# Swaps in a nanobody against a Nocardia seriolae DUF4440 protein

The target was the DUF4440 domain-containing protein from Nocardia seriolae.

Target sequence: MSTTDTTVARFLDRLADAWKTNDGTALAELFTTDGSIINPFGERADGRPAIAAMYTRYFEGMLAGTTTTCTLDTLRPVSDTTALLDAEQIITAFTGETALAVHLSALLHRDGDTWQFIDCRPYVPASRP

Starting nanobody sequence: QVQLVESGGGLVQAGGTLKLSCAASGSISDMIWVAWYRQAPGKQRELVASILFNDTTNYADSVKGRFTISKDNAENTLYLRMNSLKPEDTAVYYCKAARNVRGPIEDYWGQGTQVTVSS

A model of the two together, with the target as the first chain:
Amino acid sequence: MSTTDTTVARFLDRLADAWKTNDGTALAELFTTDGSIINPFGERADGRPAIAAMYTRYFEGMLAGTTTTCTLDTLRPVSDTTALLDAEQIITAFTGETALAVHLSALLHRDGDTWQFIDCRPYVPASRP
Amino acid sequence: QVQLVESGGGLVQAGGTLKLSCAASGSISDMIWVAWYRQAPGKQRELVASILFNDTTNYADSVKGRFTISKDNAENTLYLRMNSLKPEDTAVYYCKAARNVRGPIEDYWGQGTQVTVSS
Repeated sequence: MSTTDTTVARFLDRLADAWKTNDGTALAELFTTDGSIINPFGERADGRPAIAAMYTRYFEGMLAGTTTTCTLDTLRPVSDTTALLDAEQIITAFTGETALAVHLSALLHRDGDTWQFIDCRPYVPASRP
Repeated sequence: QVQLVESGGGLVQAGGTLKLSCAASGSISDMIWVAWYRQAPGKQRELVASILFNDTTNYADSVKGRFTISKDNAENTLYLRMNSLKPEDTAVYYCKAARNVRGPIEDYWGQGTQVTVSS
């Protein structure tokens, strides 16, 4: 695993740590100021206040009490300060069962050894017949 | 629009069993998430149990092992079976359903049904 892969893996651990708090503001802080998310249901939030509100709403319902892990699949540099992330995210219910498995496609901003989401696009892959 | 109507609440002795029903006016199988919430006097509303679109269930720690959520897609009804009831389970219980349509997620709430557990 490259040094760059190591710093991105650390960023994904920060995501898991923020998720464990079930605090929407903590999730929004992982984004650049003008960052965005489109969730698996097609809802869009632009900017940290909207992102925090979206996560807060889900942590009060569908995602309440859940934890998550994210595993790096690939990271493709796009520029000196940006990269395209592909990762697998498992959301685990309070019961210990997998509640949801999503593919995380995201554009990341890099500043030294730190990373932030510019655009985060989690989705549930469609089932094959 | 989908209407949700709860029933099955009432007065029950501690240790007793009660089954709540939530009848939907539309298809419940189209819901991405269905849930029971409760609100005790002077407390914030809390999630009790839920079913996600992939049939994964989740429960509040305070009810795990005592309550069971289930649904009947053919009857468009969500259920909450409550066993080993305690006075602290006393609350108004609300049914909630969420539907993913084009655009924002649509949330539907029932009017609530009172559950009172006497010691």

All structures and binding effects here were computed, and it would take experiments to confirm them.

## Asparagine 100 to arginine

In this binder, swapping asparagine 100 to arginine in CDR3 (numbering each chain sequentially) reduced predicted binding, so the starting nanobody remained the parent sequence. Asn100 had rested against the target's Phe41 and hydrogen-bonded to its backbone. Arginine kept the packing but lost the bond, which suggested that the short amide's polar contact was the useful part.

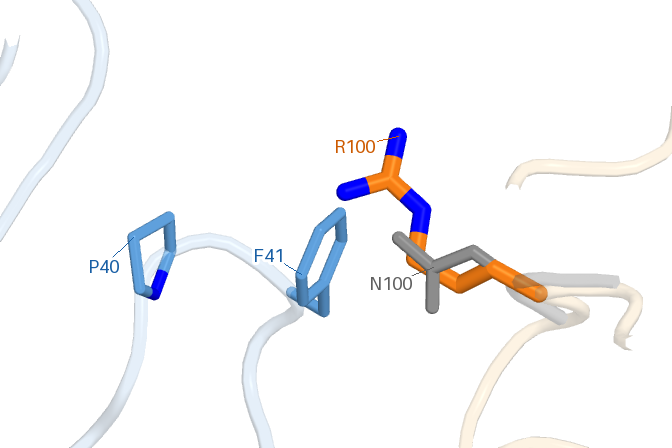
Asparagine 100 to arginine, with the old side chain in gray, the new one in orange, and target residues Pro40 and Phe41 in blue. Throughout, dashed lines are the polar contacts of just the one model drawn; the text counts only contacts that most of the models share.

## Isoleucine 32 to glutamate

Per the model, isoleucine 32 to glutamate probably lowered affinity sharply. In the parent sequence, this CDR1 residue sat against the target's Phe41 and Met62, whereas the variant could not be placed reliably on the target. Burying a carboxylate beside two nonpolar side chains is costly, a likely reason for the drop.

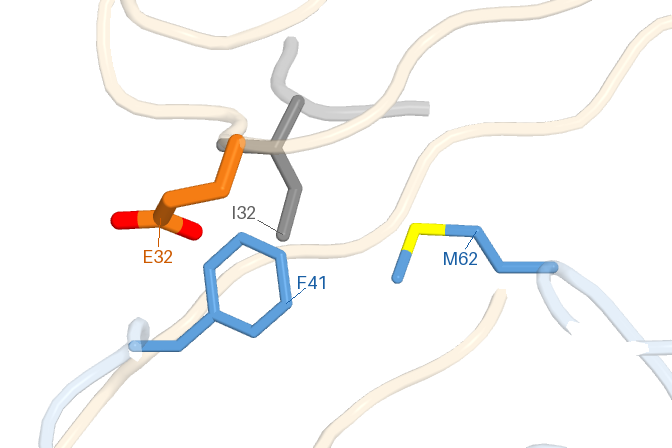
Isoleucine 32 to glutamate, with target residues Phe41 and Met62.

## Isoleucine 32 to valine

The isoleucine 32 to valine variant was expected to bind about as well as the parent sequence. Valine, also hydrophobic and beta-branched but one carbon smaller, still met the target's Phe41 and no longer reached Met62. That contact appeared dispensable, perhaps because the binder's Trp33 and Leu52 also covered Met62. With nothing gained, Ile32 stayed.

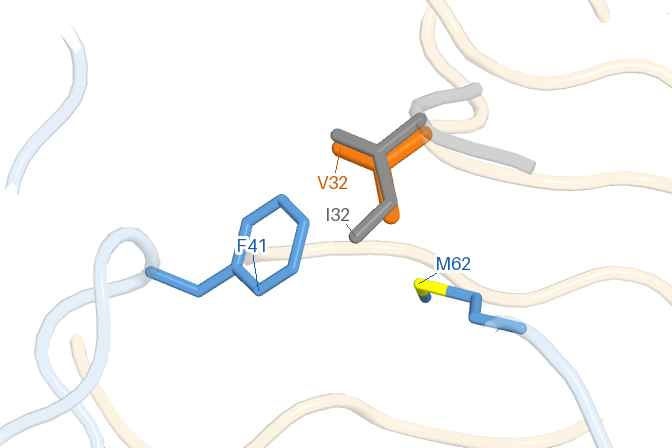
Isoleucine 32 to valine, beside the target's Phe41 and Met62.

## Glycine 103 to serine

Swapping glycine 103 to serine boosted predicted binding, and this design became the parent sequence. The CDR3 glycine had made no consistent contact with the target, and serine only grazed the target's Gly42 and Glu43. So light a touch hardly explained the gain. Serine allows fewer backbone conformations than glycine, so it may have steadied the loop.

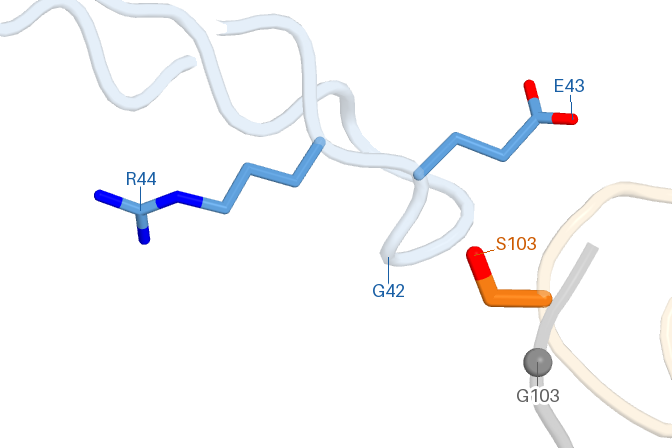
Glycine 103 to serine, with target residues Gly42, Glu43 and Arg44.

## Isoleucine 32 to methionine

According to the model, isoleucine 32 to methionine probably cost a great deal of affinity. Isoleucine's fit against the target's Phe41 and Met62 gave way to an uncertain binding arrangement. Methionine is hydrophobic too, but longer, unbranched and more flexible, so the position seemed to depend on shape as well as greasiness.

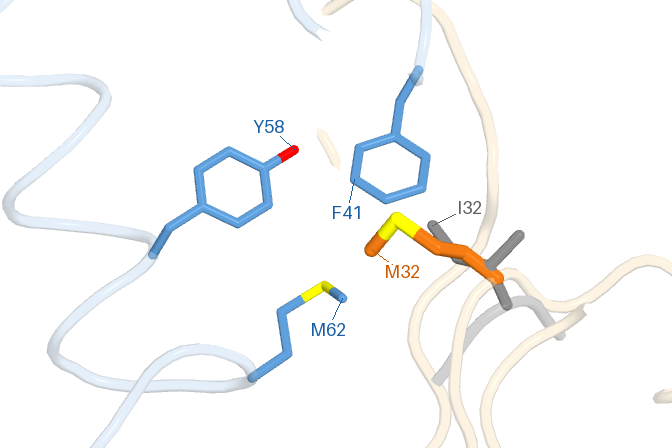
Isoleucine 32 to methionine, with the target's Phe41, Tyr58 and Met62.

## Isoleucine 105 to threonine

The isoleucine 105 to threonine variant was predicted to bind far less tightly than the parent sequence. Ile105, in CDR3, had leaned on the target's Phe41 and Glu43, and its backbone had hydrogen-bonded to Glu43. No dependable complex emerged with threonine. It could in principle make the same backbone bond, so the likelier trouble was a smaller, more polar side chain next to the Phe41 ring.

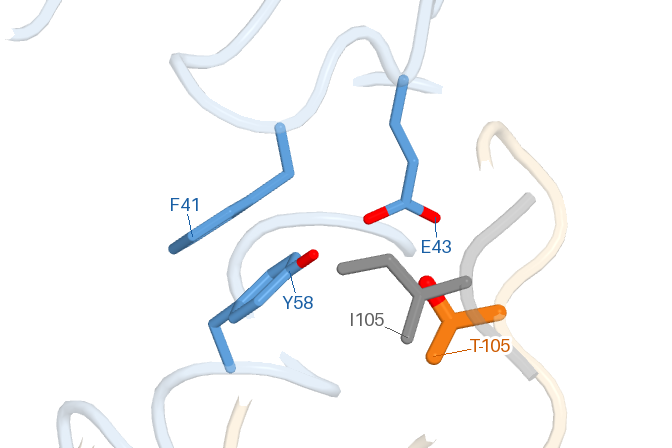
Isoleucine 105 to threonine, with target residues Phe41, Glu43 and Tyr58.

## Asparagine 100 to serine

In this nanobody, asparagine 100 to serine reduced computed binding. The hydrogen bond to the backbone of the target's Phe41 disappeared, and serine only brushed that residue. Its hydroxyl can donate a hydrogen bond but probably fell short here. Both a longer and a shorter polar side chain had now lost the bond, suggesting that asparagine had the reach it required.

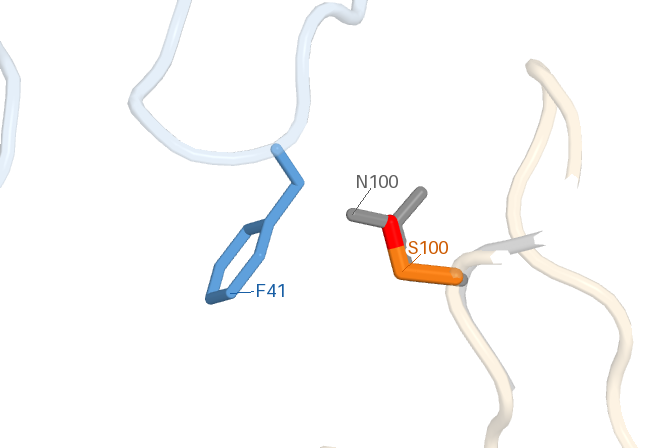
Asparagine 100 to serine, beside the target's Phe41.

## Isoleucine 32 to serine

Per the model, isoleucine 32 to serine probably lowered affinity by a wide margin. The variant had no well-defined placement, so its contacts could not be read. A small hydroxyl side chain presumably offered too little nonpolar surface to replace isoleucine against the target's Phe41 and Met62.

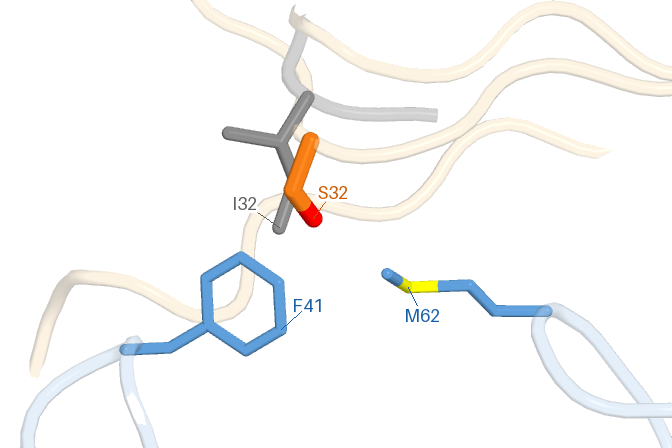
Isoleucine 32 to serine, with target residues Phe41 and Met62.

## Threonine 56 to isoleucine

The threonine 56 to isoleucine design was expected to hold the target about as tightly as the parent sequence, and it was not carried forward. Thr56, in CDR2, had lain against the target's Ala99. Isoleucine met the target's Glu97 instead, while the binder's Leu52 picked up contacts with target residues Ala99 and Leu100. The packing was rearranged, but the added contacts brought no clear benefit.

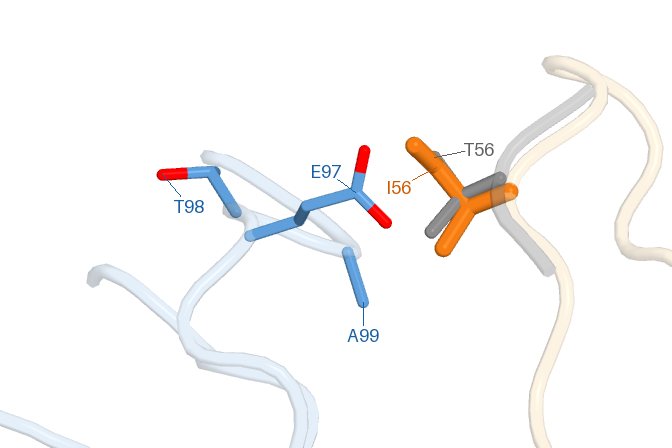
Threonine 56 to isoleucine, with the target's Glu97, Thr98 and Ala99.

## Isoleucine 32 to phenylalanine

Swapping isoleucine 32 to phenylalanine greatly reduced predicted binding. An aromatic ring might seem a natural partner for the target's Phe41 and Met62, but the model found no convincing way to seat this variant. The ring was probably too bulky for the space isoleucine had filled. Of the replacements tried here, only valine was tolerated, pointing to a need for a compact, beta-branched hydrophobic residue.

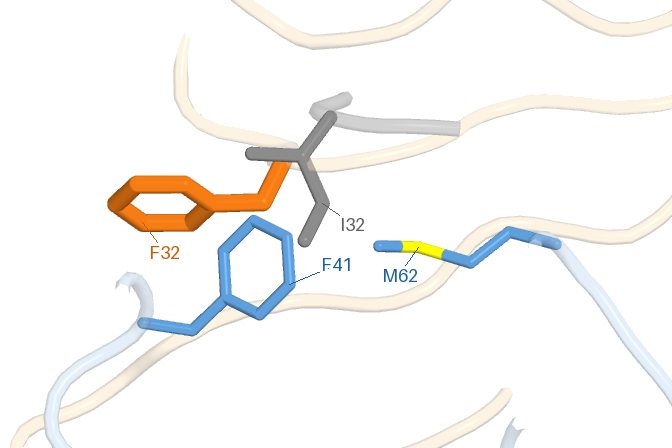
Isoleucine 32 to phenylalanine, beside target residues Phe41 and Met62.

## Leucine 52 to arginine

By the model's estimate, leucine 52 to arginine probably weakened affinity severely. Leu52, in CDR2, had nestled against the target's Met62, and with arginine the nanobody's position became uncertain. Because the binder's Ile32 and Trp33 gathered around the same methionine, the swap likely pushed a long, charged side chain into a hydrophobic cluster.

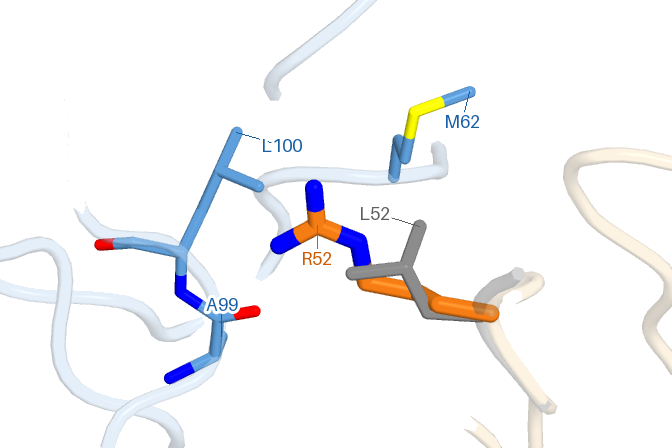
Leucine 52 to arginine, laid onto the parent sequence's pose, with target residues Met62, Ala99 and Leu100.

## Asparagine 54 to tyrosine

The asparagine 54 to tyrosine variant was expected to bind much less tightly than the parent sequence. Asn54, also in CDR2, had hydrogen-bonded to the backbone of the target's Ala99, while the tyrosine design gave no trustworthy complex. Tyrosine carries its polar group at the far end of a rigid ring, so it probably could not reproduce that bond and may have crowded the site.

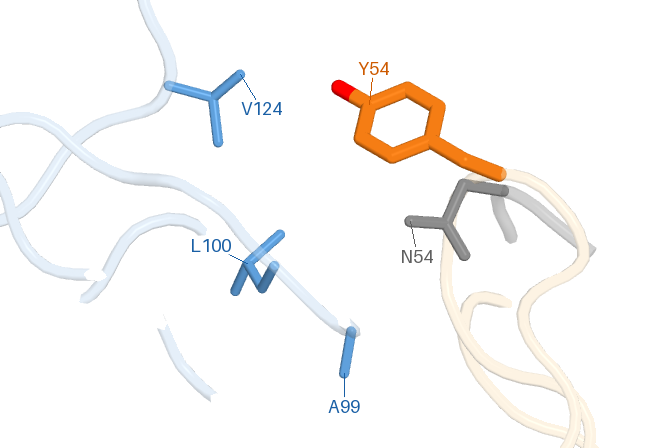
Asparagine 54 to tyrosine, with the target's Ala99, Leu100 and Val124.

## Asparagine 58 to aspartate

In this binder, asparagine 58 to aspartate cut predicted binding steeply. In the parent sequence, this CDR2 residue hydrogen-bonded to the backbone of the target's Ala64. Aspartate lost that bond and made only glancing contact with the target's Ala93, Phe94 and Thr95. The two side chains are nearly the same shape, but aspartate is negatively charged and lacks the amide's hydrogen bond donor. It would be a poor partner for a backbone carbonyl, which plausibly explained the loss.

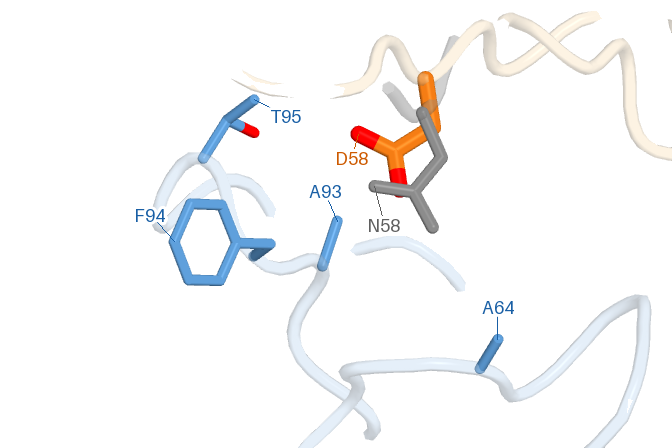
Asparagine 58 to aspartate, with target residues Ala64, Ala93, Phe94 and Thr95.

## Proline 104 to arginine

Per the model, proline 104 to arginine probably boosted affinity, and the swap joined Ser103 in the parent sequence. Pro104, in CDR3, had only skimmed the target's Glu43, and arginine made no lasting target contact, so there was no salt bridge to credit.

Other contacts shifted. The binder's Ser103 settled against the target's Gly42, and its Asn58 regained a hydrogen bond to the backbone of the target's Phe94, seen earlier in the starting design. Meanwhile, binder residues Lys64 and Asn100 lost their packing against target residues Phe94 and Phe41, respectively, and the binder's Ile105 lost its backbone bond to Glu43. Removing proline's ring may have let the loop sit more comfortably, though this mixed exchange did not clearly explain the gain.

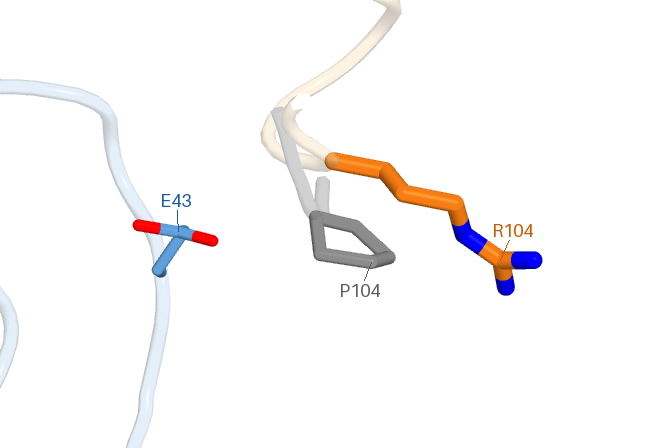
Proline 104 to arginine, with the target's Glu43.

## Threonine 56 to valine

The threonine 56 to valine variant was predicted to bind about as well as the parent sequence, so Thr56 stayed. Valine kept the contact with the target's Ala99 and added one with its Glu97, while the binder's Lys64 returned to the target's Phe94. Valine has a methyl where threonine has a hydroxyl, so, as with isoleucine, the result suggested that the hydroxyl was not needed.

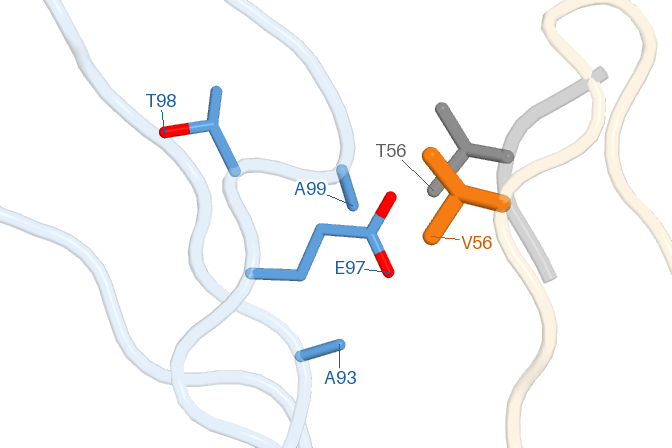
Threonine 56 to valine, with target residues Ala93, Glu97, Thr98 and Ala99.

## The final design

The best design combined glycine 103 to serine with proline 104 to arginine. It was predicted to bind far better than the starting nanobody, and its interface was modelled with confidence.

Final sequence: QVQLVESGGGLVQAGGTLKLSCAASGSISDMIWVAWYRQAPGKQRELVASILFNDTTNYADSVKGRFTISKDNAENTLYLRMNSLKPEDTAVYYCKAARNVRSRIEDYWGQGTQVTVSS

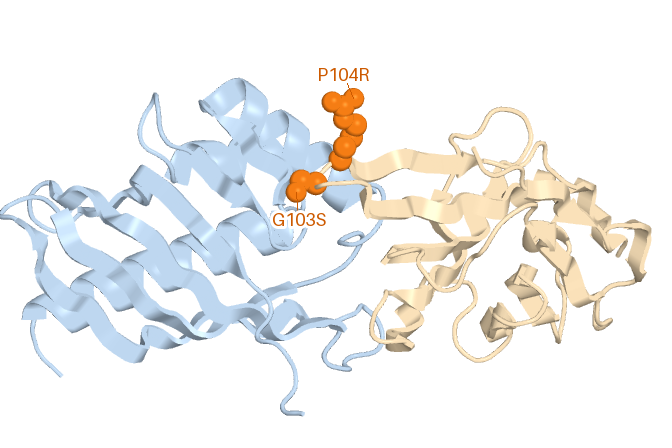
The whole final complex, with the target in pale blue, the binder in pale orange, and the binder's Ser103 and Arg104 side chains as orange spheres.

## What this target wanted from a binder

The predictions favored a close hydrophobic fit around the target's Phe41 and Met62. On the binder, that meant isoleucine or valine at 32, leucine at 52 and isoleucine at 105. The binder's Trp33 and Phe53 also lined this patch, although neither was varied.

They also favored asparagines at binder positions 54, 58 and 100, bonding to the target backbone at Ala99, at Ala64 and Phe94, and at Phe41, respectively. The binder's Tyr37 added a bond to the backbone of the target's Glu60, but its importance went untested.

Binder position 56 accepted threonine, valine or isoleucine about equally. The gains came from serine at 103 and arginine at 104, CDR3 positions that had made little contact, and may have reflected loop shape. The predictions argued against charged or polar side chains in the hydrophobic patch, longer or bulkier ones at 32, and replacing the backbone-binding asparagines, even with something as similar as aspartate at 58.